Fitting a minibinder to a Biomphalaria EF-hand protein

A binder for this site on an EF-hand domain-containing protein from Biomphalaria faces a surface of mixed chemistry. Charged side chains and exposed loop backbone lie beside leucines, valines and isoleucines. Covering nonpolar groups generally helps two proteins associate, but any polar group buried along the way loses its water and needs a new partner.

The target sequence is: MFAYALLVCLPMLAISQPDLLATQEFDRFDVDLDGNIEPREVQQYFRRYDTNGDNEISRQEYRVEVESHHIHNQEVQRVLLRFFDEIDFNNDGILDQSDFNKFFANADANQNNLVNENEFTTYFHQLTGGPVVGPAVG

The starting design, a helical minibinder of 87 residues, is: QSLEEYKEALKEILEAMKKFLKEKNDDLNESYVELMMERLENADILAVFDRILYVNERILEYLAEKYPDTKEIEEAFERAKEARAQQ

A model of the two together, with the target as the first chain:
Amino acid sequence: MFAYALLVCLPMLAISQPDLLATQEFDRFDVDLDGNIEPREVQQYFRRYDTNGDNEISRQEYRVEVESHHIHNQEVQRVLLRFFDEIDFNNDGILDQSDFNKFFANADANQNNLVNENEFTTYFHQLTGGPVVGPAVG
Amino acid sequence: QSLEEYKEALKEILEAMKKFLKEKNDDLNESYVELMMERLENADILAVFDRILYVNERILEYLAEKYPDTKEIEEAFERAKEARAQQ
Repeated sequence: MFAYALLVCLPMLAISQPDLLATQEFDRFDVDLDGNIEPREVQQYFRRYDTNGDNEISRQEYRVEVESHHIHNQEVQRVLLRFFDEIDFNNDGILDQSDFNKFFANADANQNNLVNENEFTTYFHQLTGGPVVGPAVG
Repeated sequence: QSLEEYKEALKEILEAMKKFLKEKNDDLNESYVELMMERLENADILAVFDRILYVNERILEYLAEKYPDTKEIEEAFERAKEARAQQ
């Protein structure tokens, strides 16, 4: 009974679970849910944040879209904004196609032109991982 | 219209899960349930079902590691594993 199984398995949560965030973000990239992210899905993921259609994503555009998905938990927001900042390789506050390409290439550890869940979560943790000590220092 | 009935039943379950998560102030999982409701329009319904069960199992695995010897968590984790095994 699919319906019953879902109801008895309802999640019991701690909000600050970086490993869970990585798994859920993988599903935001994997549009067809086939277990792999393709290069086009990276562009499709970021296109959602490109609200003015210029193929660039500002940090503010990213923050607004994160909030539009009802993510008001500040720890989650901080991790997602750190994700943005870490793939902003030239640190200009803007993501463009070269950043998306480099992000994909770095995540594709076995170089098969697909990013599976293990590759994604490993890389996501590398970008956003490490000790989080309360509100941001400085 | 058996496939459409499954889709509507799953959508009703997802709406109930979303309401529960909202009452618990669980923004991350509420947002994930919203994503899965969106995926019902664009992806295979069985793939959506599989991912919900998988993420639920991952949540319970994390909780079982964080809170060892909590019987309710261990029992929920075992049920989540059994639900996925019957896919």

Each candidate carries one binder mutation and is compared with the reference, the best design up to that point. All structures and binding changes described here are computational predictions, not experimental observations.

What happens when R51E reverses a charge on binder helix 3? The mutation is computed to be strongly unfavorable. In the reference, R51 forms salt bridges with target D27 and E117 and lies against target L33. With glutamate, the binder cannot be placed reliably. The likely cause is that attraction to these acidic residues turns into repulsion.

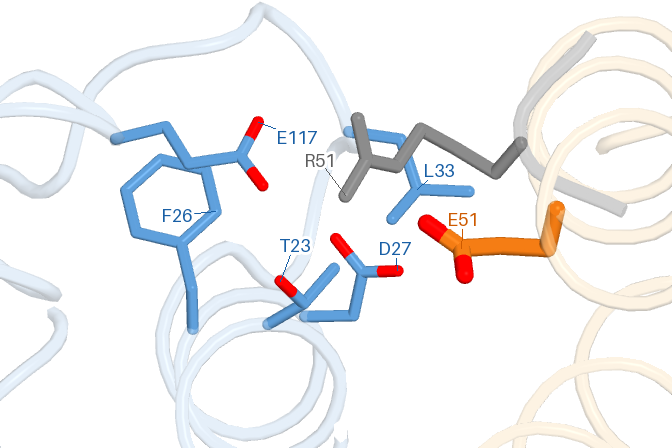
R51E is overlaid on the reference pose near target T23, F26, D27, L33 and E117, with the old side chain gray, the new one orange and target residues blue. In every panel, a dashed line is a polar contact in that particular model; only those that persist from model to model count as bonds in the text.

How does Y32P, in binder helix 2, fare? It scores far below the reference. The tyrosine rests against target Q24 and D27 and hydrogen-bonds to the latter, while the proline candidate yields no trustworthy complex. Proline removes both ring and hydroxyl and also tends to break helices, so either effect could be responsible.

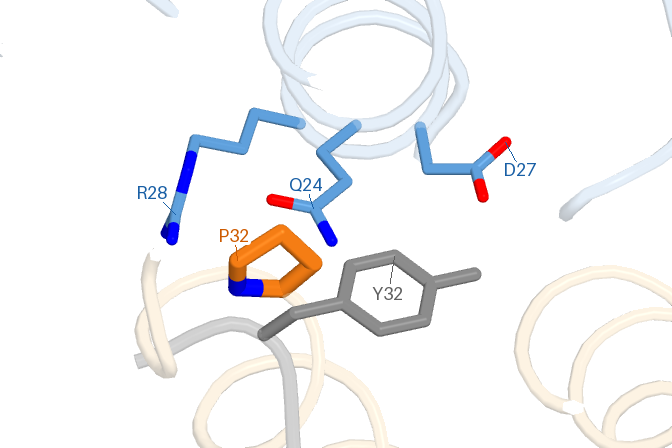
Y32P is overlaid on the reference pose beside target Q24, D27 and R28.

What does N29Y do on the same helix? It comes out about level in the prediction and is not kept. Asparagine's hydrogen bond to target Q24 gives way to tyrosine contacts with target L13 and L20. Elsewhere, the backbone of binder L28 gains a hydrogen bond to target Q24, binder L60 meets target M12, and the backbone of binder S31 loses its bond to target R28. These gains and losses may simply cancel.

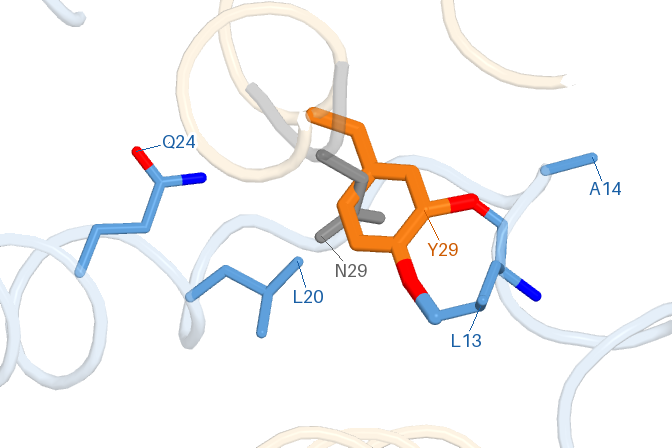
N29Y is shown with target L13, A14, L20 and Q24.

What follows when E61T removes a negative charge from helix 3? This candidate comes out ahead in the prediction and becomes the reference. Neither side chain touches the target consistently, but the binder shifts. Binder Y32 and R58 now reach target T23, and binder M36 meets target D27, while some contacts with target Q24 and L33 disappear. Removing a carboxylate may suit an acidic target, though no direct contact explains the gain.

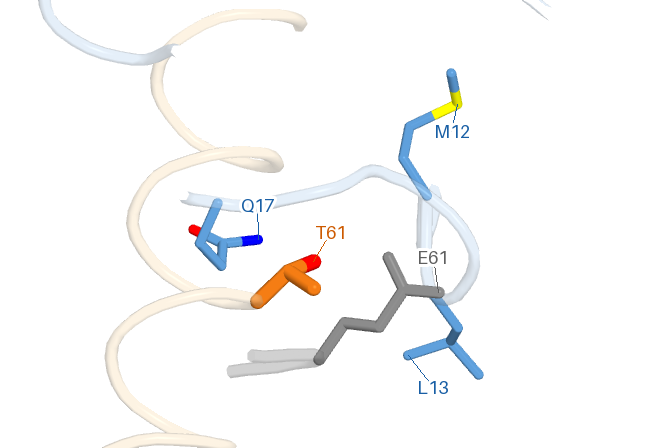
E61T is shown with target M12, L13 and Q17, with the earlier binder overlaid on the candidate's pose.

How does R39H in helix 2 compare? It scores below the reference. Arginine hydrogen-bonds to the backbone of target D27, R28 and V31 and lies along target V31 and L33. Histidine preserves all of this except the bond to R28, which suggests that its shorter side chain cannot span the same stretch of backbone.

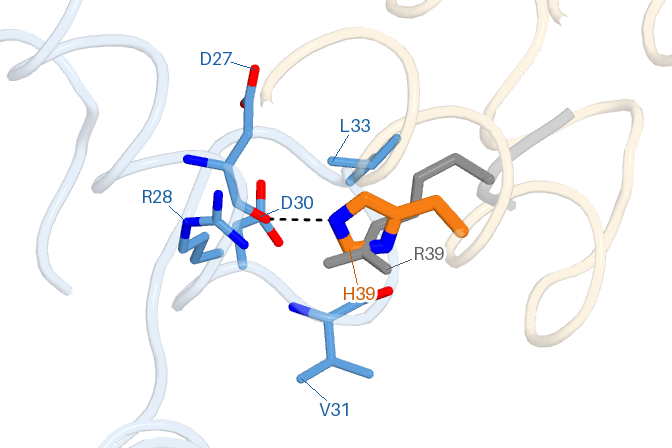
R39H is shown with target D27, R28, D30, V31 and L33.

What comes of L35I, an exchange of isomers in helix 2? The candidate falls far behind in the prediction. Leucine sits against target D27 and R28, whereas isoleucine meets target Q24 and R28. The binder moves, gaining a hydrogen bond from its own D27 to target H72 and losing contact between its R58 and target T23. Isoleucine branches closer to the backbone, so shape probably matters here as well as hydrophobicity.

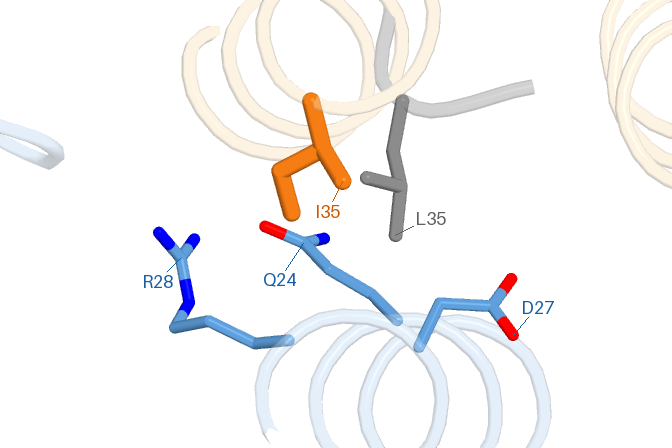
L35I is shown with target Q24, D27 and R28.

What about R79Y, on helix 4? It is computed to be unfavorable. Neither residue has a lasting contact with the target. As the pose changes, binder L28 and N29 regain contacts with target Q24, while binder Y32 parts from target T23 and binder M36 from target D27. This partly undoes the rearrangement seen with E61T, but the contacts do not show how position 79 causes it.

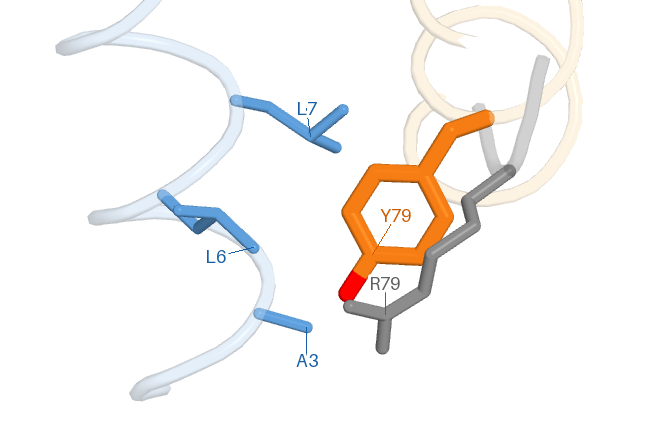
R79Y is shown with target A3, L6 and L7, with the earlier binder overlaid on the candidate's pose.

How does R39M, which puts a flexible nonpolar chain on helix 2, perform? It comes out behind in the prediction. Methionine touches target D27 and L33 but cannot donate arginine's hydrogen bonds to the target backbone. The shifted binder gains a bond from its D27 to target H72, apparently too little to compensate.

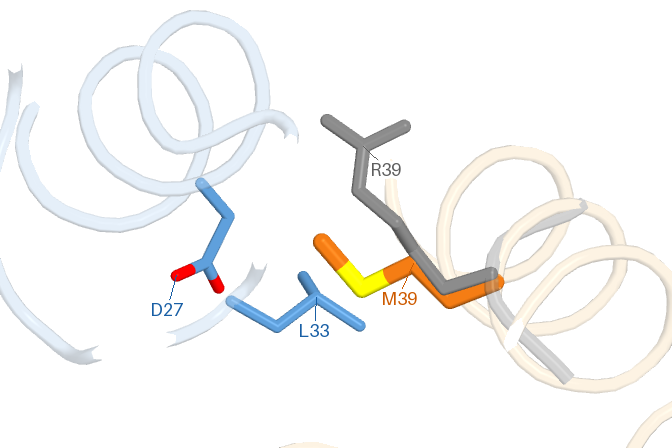
R39M is shown with target D27 and L33, with the earlier binder overlaid on the candidate's pose.

What is the effect of I13F in helix 1? It scores about even with the reference, which stays in place. Although I13 touches target L6 in the starting design, it has no stable target contact in the current reference, and neither does phenylalanine. Helix 2 trades contacts as the binder moves, gaining some with target Q24, D30 and H70 and losing some with target T23 and D27, with no evident net benefit.

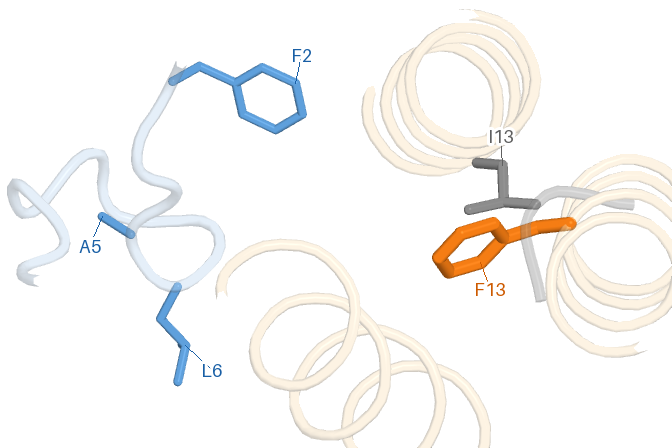
I13F is shown with target F2, A5 and L6.

What happens when L28K adds a positive charge to helix 2? The result is computed to be highly unfavorable. Leucine nestles against target L21 and V76, and its backbone hydrogen-bonds to target Q24. With lysine, no dependable binding arrangement emerges. A plausible reason is the cost of pulling a charged group out of water and into a nonpolar patch.

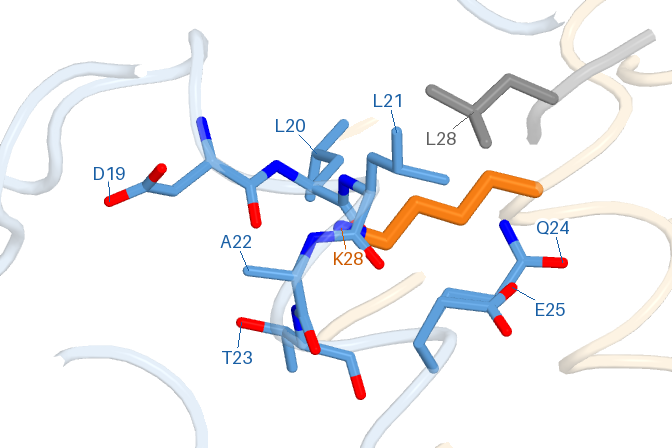
L28K is overlaid on the reference pose beside target residues D19 through E25.

Where does A43S, in the loop between helices 2 and 3, leave the design? It scores far above the reference and is carried forward with E61T. Alanine has no persistent target contact in the reference, and serine only grazes target V31. The binder settles differently, however, bringing its T61 and Y62 against target I15 as its R58 loses a contact with target T23. The benefit may come from this repositioning, since serine's own contact hardly accounts for it.

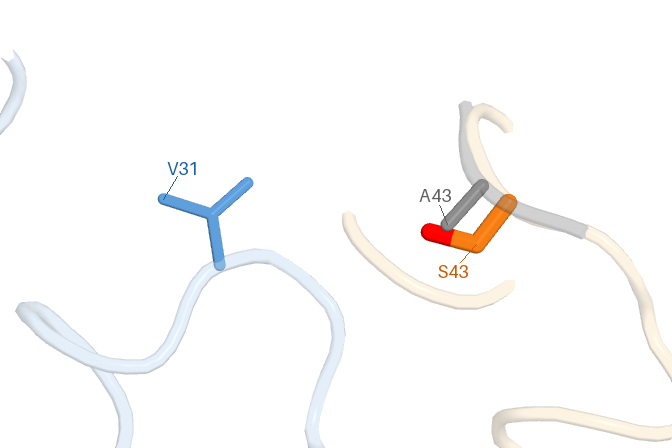
A43S is shown with target V31, with the earlier binder overlaid on the candidate's pose.

How does Y62V, a smaller side chain on helix 3, fare? It comes out far behind in the prediction. Tyrosine covers target I15 and L20, while valine meets only target S16. In the altered pose, binder S31 also loses target H69 and I71, and binder M36 loses target L33. The large ring seems to cover nonpolar surface that valine cannot reach, and it may steady the whole interface.

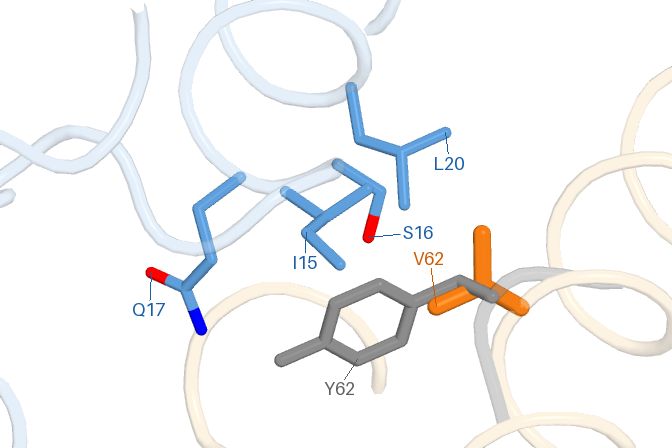
Y62V is shown with target I15, S16, Q17 and L20.

What does R39K, which keeps the charge on helix 2, do? It is computed to be unfavorable. Lysine hydrogen-bonds to the backbone of target D27, D30 and V31 and still touches L33. It lacks arginine's bond to target R28 and its packing against V31, and binder T61 loses target I15. Histidine, methionine and lysine all miss the R28 backbone, suggesting that arginine's long reach and broad hydrogen-bonding tip matter more than charge alone.

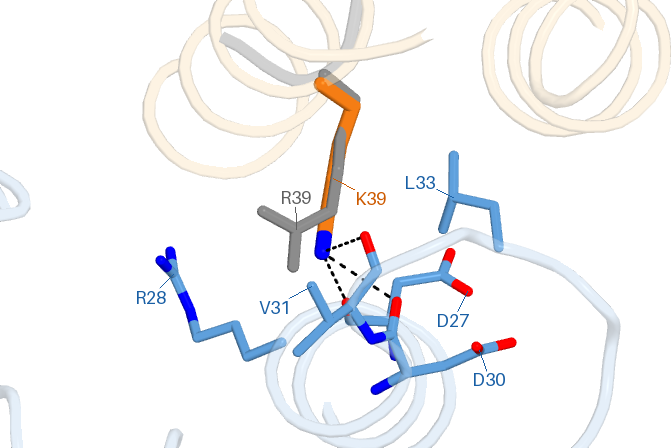
R39K is shown with target D27, R28, D30, V31 and L33, with the earlier binder overlaid on the candidate's pose.

What results when M36Y places a ring on helix 2? The candidate scores far below the reference. Methionine contacts target D27 and L33, whereas tyrosine stays against that aspartate and hydrogen-bonds to it but gives up L33. The binder shifts, gaining contacts at target I71 and H72 and losing others at target Q17 and Q24. A rigid ring probably fits less well than a flexible chain, despite its added hydrogen bond.

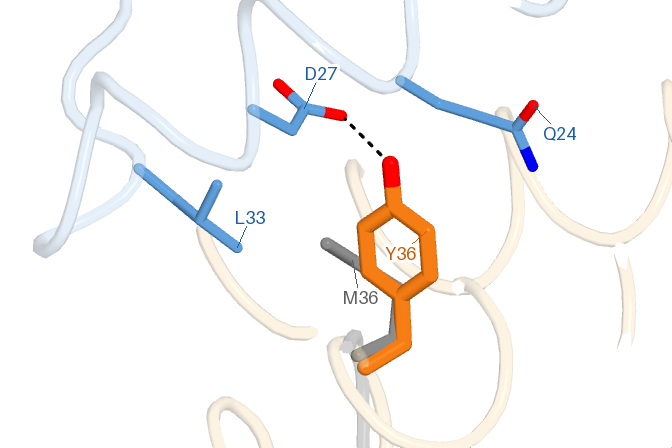
M36Y is shown with target Q24, D27 and L33.

How does D27S, early in the binder's helix 2, compare? It comes out behind in the prediction. The binder's aspartate lies against target I71 and hydrogen-bonds to the backbone of target H72 and N73. Serine merely brushes target H69 and H70. Binder S31 also loses target I71, and the backbone of binder Y32 loses its bond to target Q24. A carboxylate is a good acceptor for backbone NH groups, a role that the shorter serine apparently cannot fill here.

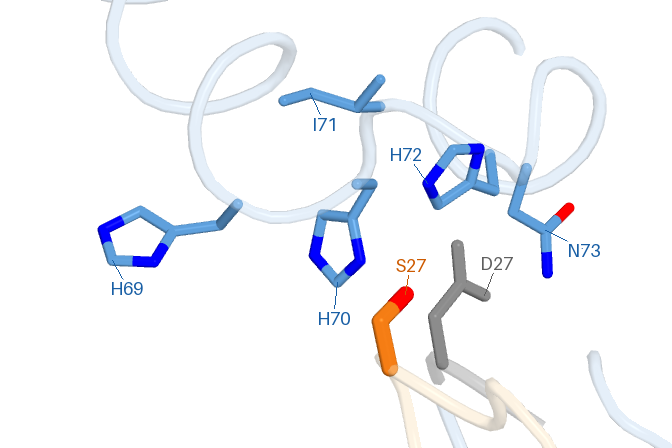
Binder D27S is shown with target H69, H70, I71, H72 and N73.

What does A47H bring to helix 3? It is computed to be favorable and joins E61T and A43S in the reference. Alanine only skims target D32 and L33. Histidine hydrogen-bonds to the backbone of target D32 and rests against target D34. Its longer, polar side chain likely helps by bridging the gap to this acidic loop.

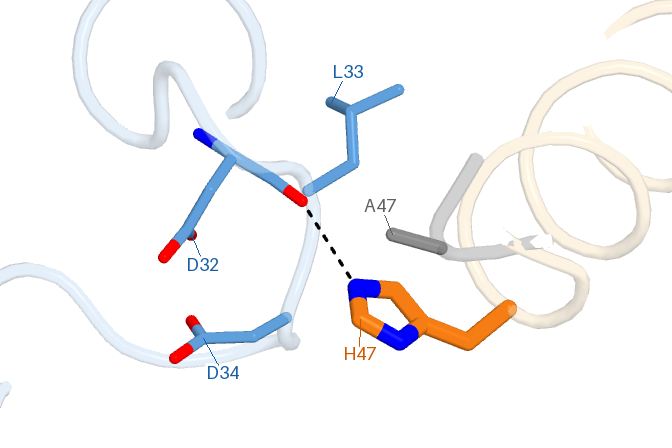
A47H is shown with target D32, L33 and D34.

What happens when L28E adds a negative charge to helix 2? It scores far below the reference. Leucine contacts target Q17, L21 and V76, with a backbone hydrogen bond to target Q24. Of these, glutamate keeps only V76, and it hydrogen-bonds to target H70. The shifted pose gains contacts, including a salt bridge from binder R58 to target D27, but binder D27 loses its bond to target N73 and binder S31 its bonds to target Q24 and H69. Since both charges fare badly at position 28, the patch appears to prefer a nonpolar partner.

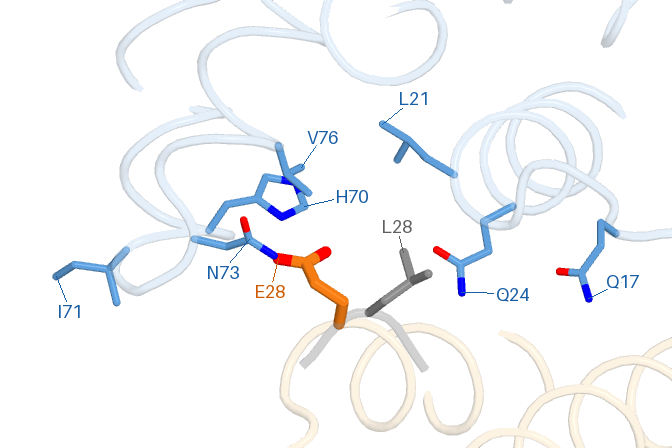
L28E is shown with target Q17, L21, Q24, H70, I71, N73 and V76.

The best design overall combines A43S, A47H and E61T. It comes out far ahead of the starting design in the prediction, and its interface is modelled with confidence.

Its sequence is: QSLEEYKEALKEILEAMKKFLKEKNDDLNESYVELMMERLENSDILHVFDRILYVNERILTYLAEKYPDTKEIEEAFERAKEARAQQ

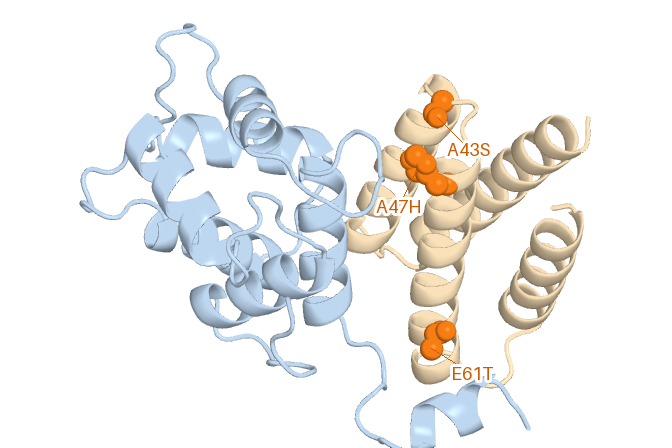
The final complex is shown with the target pale blue, the binder pale orange and the side chains changed by A43S, A47H and E61T as orange spheres.

The predictions favor a binder that presents helices 2 and 3 to this target. Nonpolar contact is best supplied by leucine at 28 against target L21 and V76, leucine at 35 along target D27 and R28, flexible methionine at 36 against target L33, and tyrosine at 62 over target I15 and L20. Among polar contacts, they favor tyrosine at 32 bonded to target D27 and arginine at 51 paired with target D27 and E117. Exposed target backbone is best met by binder aspartate at 27, arginine at 39 and histidine at 47. Serine at 43 and threonine at 61 are also preferred, possibly for how they seat the binder.

The predictions argue against a charge at binder position 28, an acid at 51, proline at 32, and the smaller side chains tried at 27 and 62. They also disfavor tyrosine at 36 and, for unclear reasons, at 79. Even isoleucine at 35 and lysine at 39 are computed to be unfavorable, so a replacement should be judged by its shape and reach as well as its chemical class.